Researcher: An arginine on a target loop meets the binder's strand through both backbone and side chain, while the binder's second helix lies against the target's helices. The target is a DUF1440 domain-containing protein from Actinomycetes, and the design is a 94-residue minibinder.

Target sequence: MHSITKGLLAGAAGTLALDLVSYGDMLLRGRAASTVPAQVADRLAGRAGVPLGQGEERENRSQAAGALMGYATGIGAGVAYGLLRPRRRPLPVLVAGPLLGAAVMAGANAPATALRLTDPGSWDLASWVSDIVPHLVYGLTTAAAYHAMR

Starting binder: QKKKKKLKKKYKKEFKKFLDYLKKNYGISDEDYSNLDNVFDLHFKKPSSGKNTILLDNGGVLKIVRDPNTLTFTYYDKDGKPVATLTFDLSPAQ

The predicted pose of the binder on its target:
Amino acid sequence: MHSITKGLLAGAAGTLALDLVSYGDMLLRGRAASTVPAQVADRLAGRAGVPLGQGEERENRSQAAGALMGYATGIGAGVAYGLLRPRRRPLPVLVAGPLLGAAVMAGANAPATALRLTDPGSWDLASWVSDIVPHLVYGLTTAAAYHAMR
Amino acid sequence: QKKKKKLKKKYKKEFKKFLDYLKKNYGISDEDYSNLDNVFDLHFKKPSSGKNTILLDNGGVLKIVRDPNTLTFTYYDKDGKPVATLTFDLSPAQ
């Protein structure tokens, strides 16, 4: 199986695992989802000259675009992992997974911070844990799934 | 659901007056005004966790606290002083 195909499928599996952990946390603690991805999508669309509309339509489009950006990021990072992984001295899954998860977490939060839609310096402990753990799960799942396929 | 949409419309009018006040007295940008209009809709729908600080172009900060029964917006000026606040009651008994 080609590295791009393995990366796509591994990234999709990791994204599913991330979502299950995040929704599981929402179920267990009764917390709401973050609005930051919707806000990022909305700000980017506006700056790109393709505003998402007004009122309820804008709200719904912002949430949908934020979710689609998340899937693109998770699947895309899986493809990038397959293309960029060290082949001569491959990293163990327990190292590659957390590194991949940290990279995807940084890739999501850096644009939000640059757009001034979140401030990681002001996050409480629960917010940090609620972001780190799902991304760790993403990275471990994606790396493990990639190397489980032949 | 009909009751919640009616309440949202009422509170949206109050929130726009709050944004008008911030624009007039502290000079929030038109882009921030537009973004915050959508931010109200997103936070009214559901409580959100810990990531509710927005840095504005004028150097100010808007902090949003959404509990099951309240939604609070606090504006901090460029010096970090909380100079305006707006709290909405979302309890079922209103």

Modeller: That arginine is the target's Arg116. All structures and binding outcomes here are computed, and none has been tested by experiment. Each variant is compared with the template, the best design so far.

Researcher: Summarise what the binder mutations Leu42→Gln + Leu55→Glu do to binding.

Modeller: Reduced binding is predicted. Helical Leu42 rests against target Thr35, Ala38 and Gln63, and strand residue Leu55 against target Arg116. Neither polar replacement holds a steady contact, and the binder docks differently. Either could be responsible.

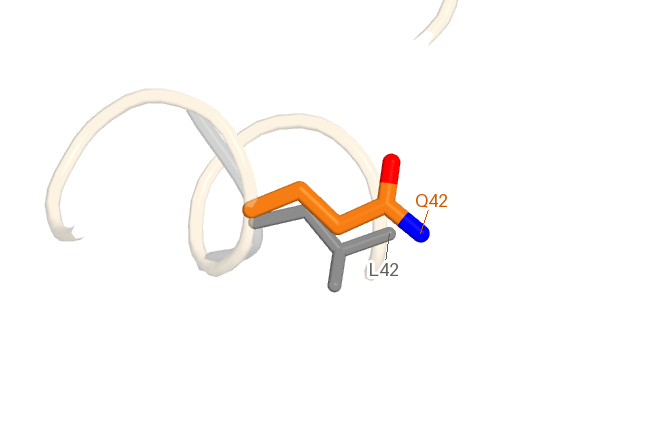
Leu42→Gln, with the old binder overlaid on the new pose, the old side chain gray and the new orange; target residues, blue in other close-ups, are too distant to appear. These views use one predicted model apiece and draw its polar contacts as dashes; the text goes by what most predictions agree on, which may be fewer bonds.

Researcher: Is Pro47→Val a stronger binder than the template?

Modeller: No, it is predicted to be equivalent. Either residue in this loop only grazes target Ala32.

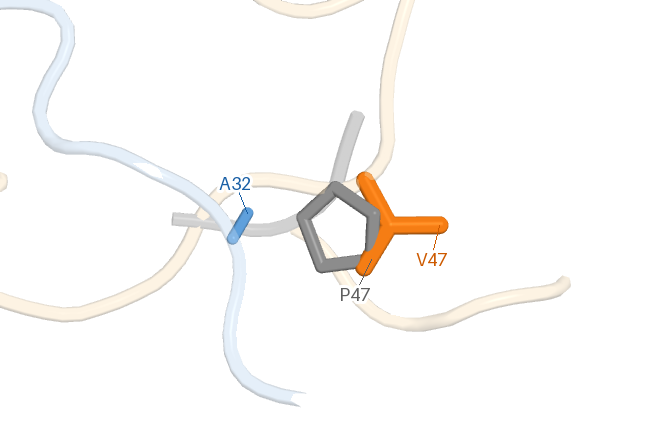
Pro47→Val beside target Ala32.

Researcher: What is the expected outcome of Asn38→Leu?

Modeller: Probably much improved binding, and it becomes the template. In the second helix, Asn38 hydrogen-bonds to target Asp42 and Ser62. Leucine gives up those bonds and nestles against target Asp42 and Arg58, while binder Asn35 gains a hydrogen bond to target Gln39. The carbon portions of these charged side chains seem to suit a compact nonpolar partner.

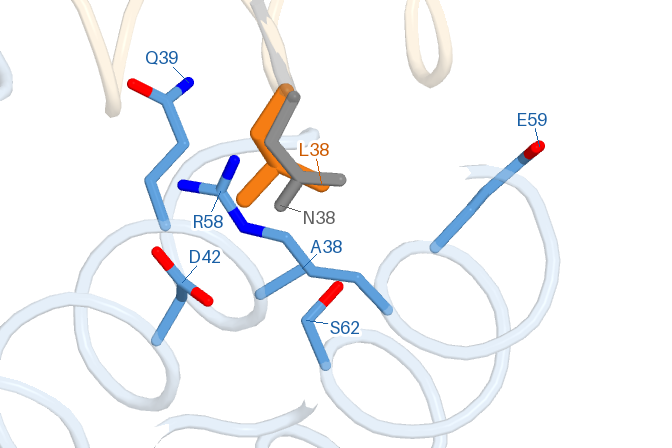
Asn38→Leu among target Asp42, Arg58 and Ser62.

Researcher: Does Leu38→Pro enhance binding?

Modeller: No, it sharply reduces predicted binding, and the binder has no reliable placement. Proline lacks a backbone NH, so it plausibly distorts the helix as well as removing leucine's packing.

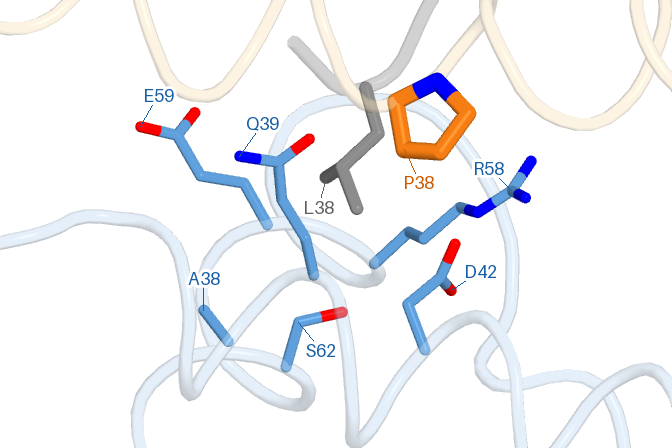
Leu38→Pro near target Asp42 and Arg58.

Researcher: Should Lys8→Arg + Leu42→Gly be kept or avoided?

Modeller: Avoided, as modelled binding drops steeply. In the first helix, Arg8 keeps lysine's salt bridge to target Glu59 and adds Glu56. But Gly42 only brushes target Thr35, and binder His43 loses its hydrogen bond to that threonine. The missing leucine side chain is the likelier cause, though it isn't isolated.

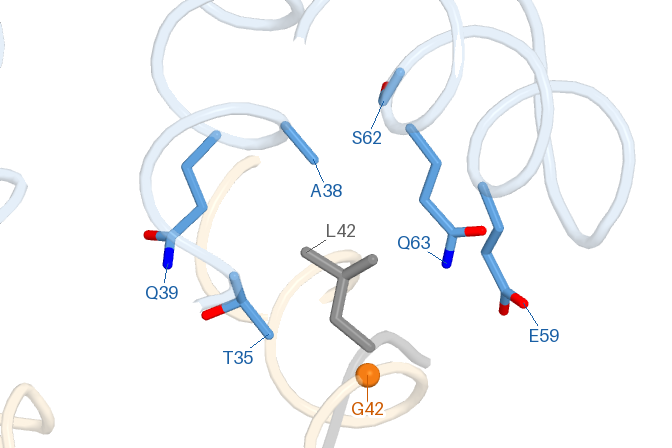
Leu42→Gly facing target Thr35, Ala38 and Gln63.

Researcher: State whether Asn35→Arg + Lys46→Pro is favourable or unfavourable.

Modeller: Unfavourable, by prediction. Helical Arg35 trades the hydrogen bond to target Gln39 for one to the target's Arg116 backbone, but brings positive charge beside target Arg43. Binder Asp32 loses its salt bridge to Arg43, and loop residue Pro46 loses lysine's contact with target Ala32. New polar contacts from the strand apparently don't compensate.

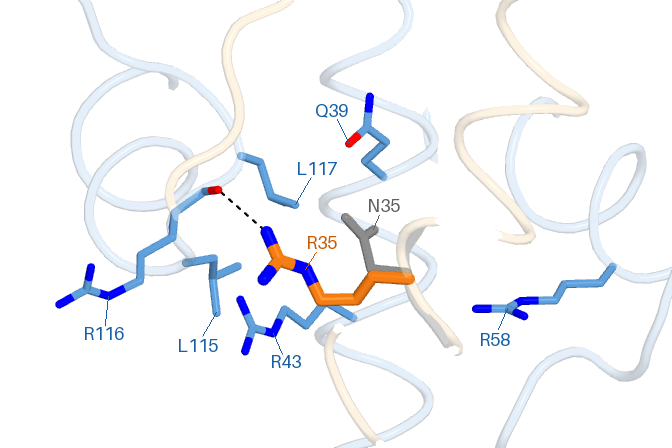
Asn35→Arg near target Gln39, Arg43 and Arg116.

Researcher: Summarise the consequence of Glu31→Asp + Leu55→Met.

Modeller: Reduced binding is expected. Helical Glu31 forms salt bridges with target Arg43 and Arg47, while the shorter aspartate reaches only Arg47. Met55 still lies against target Arg116 and Asp119, with less hydrogen bonding to the arginine. Both changes may contribute.

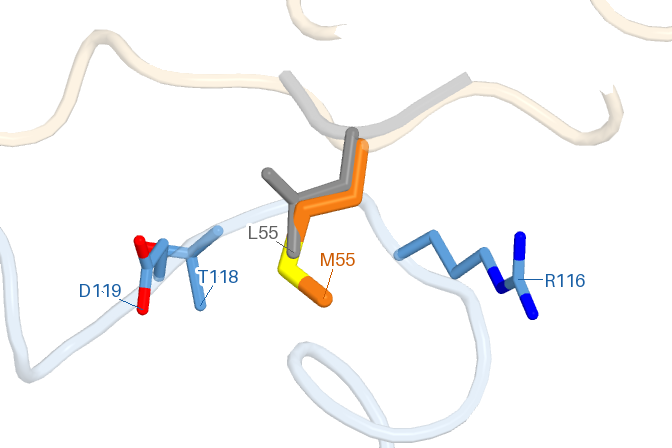
Leu55→Met beside target Arg116 and Asp119.

Researcher: Is Leu56→His stronger than the template?

Modeller: No, equivalent in the predictions. This strand position keeps its backbone hydrogen bond to target Arg116, and histidine adds packing and a hydrogen bond to target Asp119. Binder Leu55 meanwhile loses its backbone pairing with Arg116 and its contact with Asp119, so the changes may cancel.

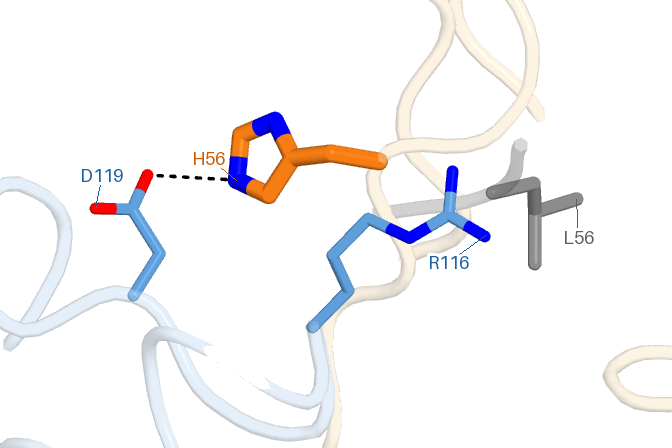
Leu56→His with target Arg116 and Asp119.

Researcher: What do you expect from Leu42→Phe + Asp57→Glu?

Modeller: Probably diminished binding. Phenylalanine keeps leucine's partners and reaches target Glu59, but binder His43 loses hold of target Thr35. At loop position 57, either acid only skims target Arg116, with glutamate also skimming Arg47. The ring may crowd its neighbour.

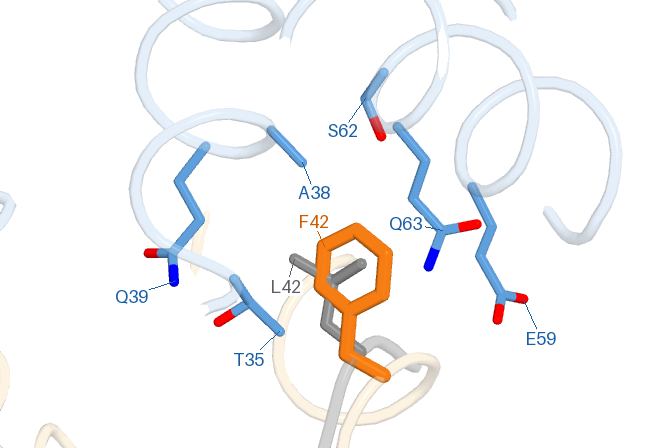
Leu42→Phe among target Thr35, Ala38, Glu59 and Gln63.

Researcher: Does Leu55→Asn enhance binding?

Modeller: No, predicted binding is unaltered. Asparagine no longer touches target Asp119, and binder Leu56 loses its hydrogen bond to target Arg116. Position 55 still packs and pairs backbones with that arginine, which apparently doesn't require a hydrophobic side chain.

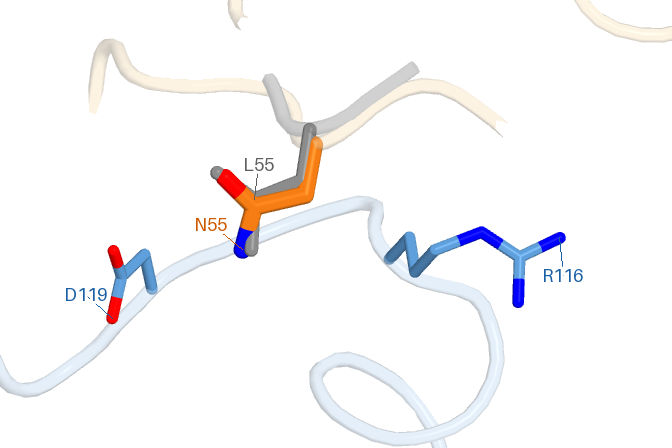
Leu55→Asn beside target Arg116 and Asp119.

Researcher: Should Leu38→His + His43→Leu be kept or avoided?

Modeller: Avoided, since computed binding falls heavily. His38 still contacts target Asp42 and Arg58 and adds a hydrogen bond to Ser62. Helical Leu43 touches target Thr35 but cannot make histidine's hydrogen bond. Either that loss or the polar ring at binder position 38 could be costly.

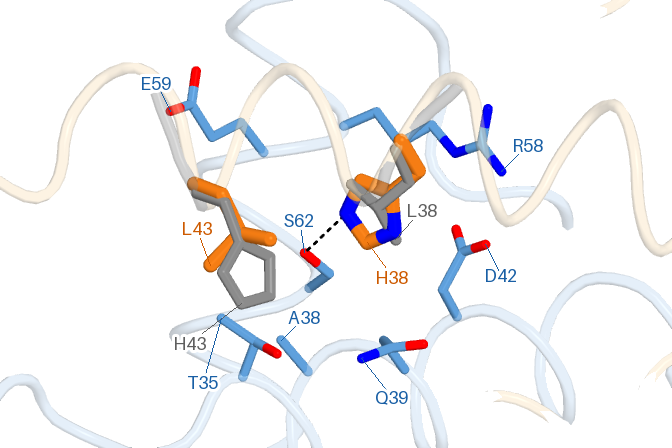
Leu38→His + His43→Leu near target Thr35, Asp42, Arg58 and Ser62.

Researcher: Is Leu42→Phe alone favourable or unfavourable?

Modeller: Unfavourable in the model. Again the ring reaches target Glu59 while binder His43 loses target Thr35. The phenylalanine is enough to cause a decline without Asp57→Glu, which suggests that it is too bulky here.

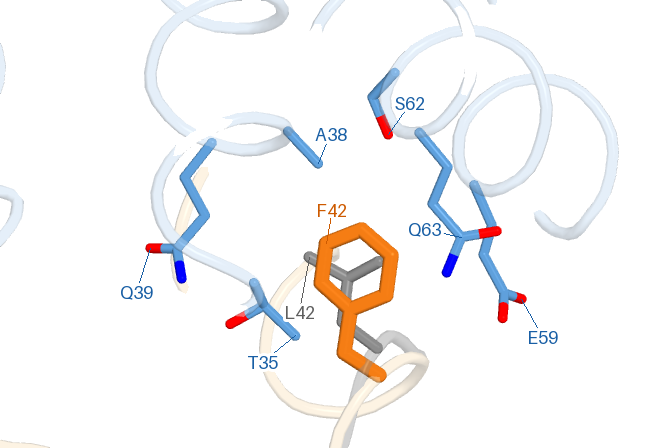
Leu42→Phe near target Thr35, Ala38 and Glu59.

Researcher: Summarise the effect of Glu31→Leu + Pro47→Ala.

Modeller: Greatly reduced binding is predicted. Leu31 forfeits the salt bridges to target Arg43 and Arg47, and binder Lys45 loses its bridge to target Glu59. Ala47, like proline, hardly meets target Ala32. Since valine is tolerated there, the missing acid is the main suspect.

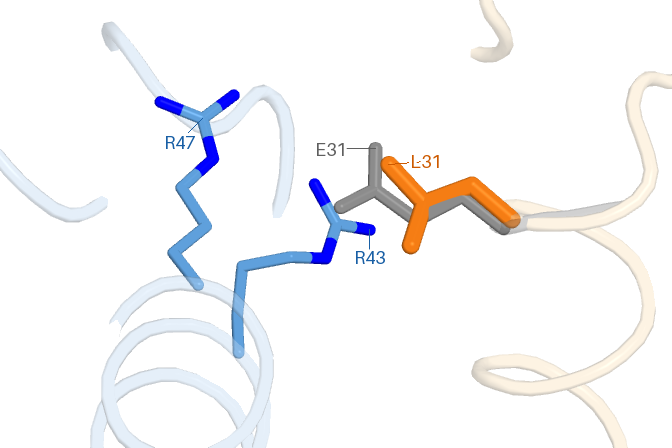
Glu31→Leu facing target Arg43 and Arg47.

Researcher: Is Leu55→Asp a stronger binder than the template?

Modeller: No, it is modelled as weaker. Backbone pairing with target Arg116 survives, but the new negative charge sits near target Asp119, and hydrogen bonds to target Thr35, Ser122 and Ser127 disappear. Similarly sized asparagine is tolerated, which points to charge repulsion.

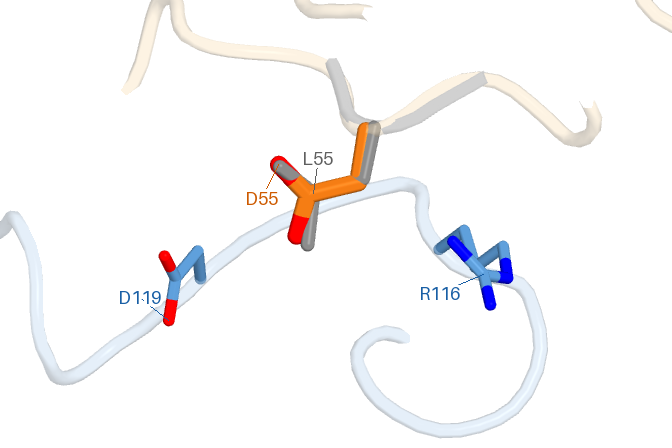
Leu55→Asp next to target Arg116 and Asp119.

Researcher: What is the expected outcome of Ser48→Gly + Asn52→Gln?

Modeller: Probably improved binding, making this the template. Neither original residue has a steady contact. Gly48, in the loop, only brushes target Gly30 and Ala32. On the strand, Gln52 touches target Val36 and hydrogen-bonds to target Thr35, Gln39 and the Leu117 backbone, while binder Asn35 releases Gln39. Glutamine's extra reach is a plausible explanation, though glycine may help by relaxing the loop.

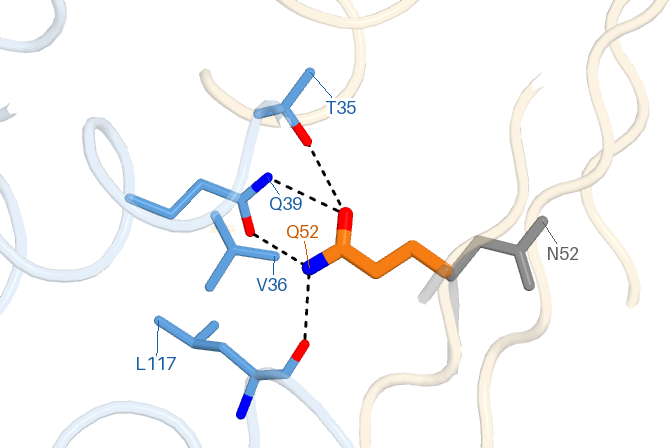
Asn52→Gln among target Thr35, Val36, Gln39 and Leu117.

Researcher: Does Asn35→Thr + Val39→Thr enhance binding?

Modeller: Yes, it enhances predicted binding, and both mutations join the template. Binder Thr35 keeps asparagine's packing against target Arg43 and adds a hydrogen bond. Binder Thr39 hydrogen-bonds to target Gln39, which valine merely touches. Small hydroxyl side chains seem to suit this polar patch, but their separate contributions are unknown.

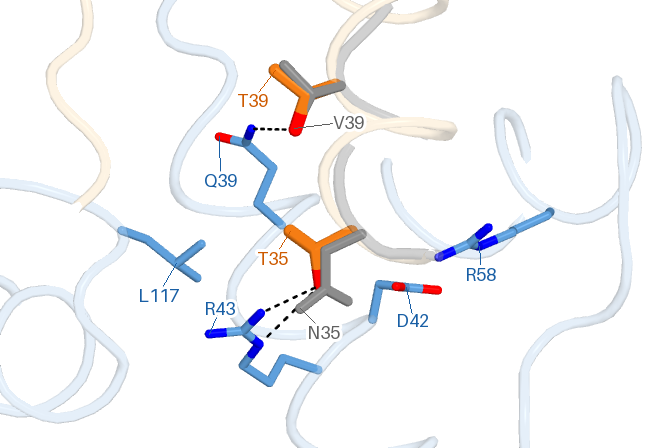
Asn35→Thr + Val39→Thr with target Gln39 and Arg43.

Researcher: Should Leu38→Tyr be kept or avoided?

Modeller: Avoided, because predicted binding drops. Tyrosine keeps leucine's contacts with target Asp42, Arg58 and Glu59, adds Gln39 and hydrogen-bonds to Ser62. However, binder Ser34 loses its backbone bond to target Arg58, binder Leu42 loses target Gln63, and binder His43 loses its hydrogen bond to target Thr35. The large ring probably displaces its neighbours.

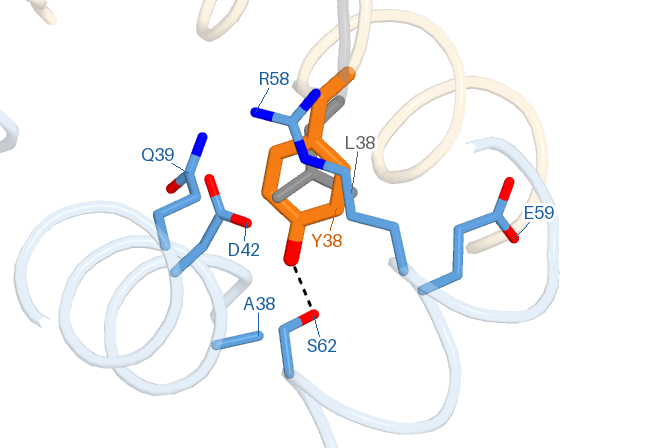
Leu38→Tyr among target Gln39, Asp42, Arg58, Glu59 and Ser62.

Researcher: Which design is best overall?

Modeller: The one carrying Asn35→Thr + Asn38→Leu + Val39→Thr + Ser48→Gly + Asn52→Gln. It has a confidently modelled interface and is predicted to bind far better than the starting design.

Final binder: QKKKKKLKKKYKKEFKKFLDYLKKNYGISDEDYSTLDLTFDLHFKKPGSGKQTILLDNGGVLKIVRDPNTLTFTYYDKDGKPVATLTFDLSPAQ

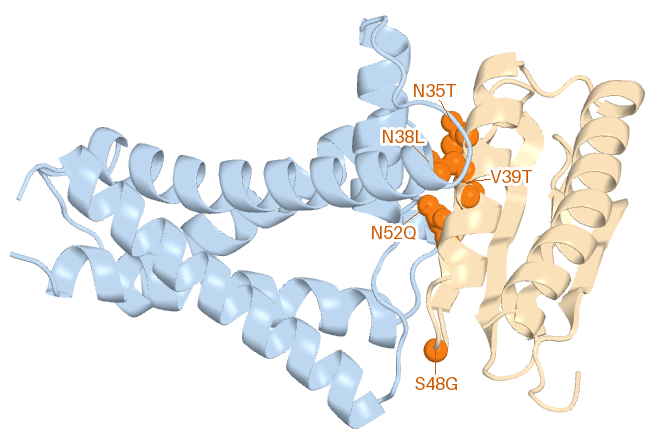
The final complex, with the target pale blue, the binder pale orange and the changed side chains as orange spheres.

Researcher: What does this target want from a binder?

Modeller: The predictions favour two leucines on the second helix: Leu38 against target Asp42, Arg58 and Glu59, and Leu42 against target Thr35, Ala38, Gln39 and Gln63. Variants with rings or polar residues at either position fare worse, as do proline at 38 and glycine at 42.

Around that core, they favour polar side chains of the right length, though the evidence comes largely from paired mutations. Binder Glu31 reaches target Arg43 and Arg47, binder Thr35 bonds to target Arg43, and binder Thr39 to target Gln39. Binder His43 holds target Thr35, and binder Gln52 links the target's helix to its Leu117 loop.

Binder position 55 should keep its backbone pairing with target Arg116 and stay uncharged, while positions 47 and 56 tolerate some change. The predictions argue against placing like charges beside target Arg43 or Asp119, and against bulky side chains that gain contacts at their neighbours' expense.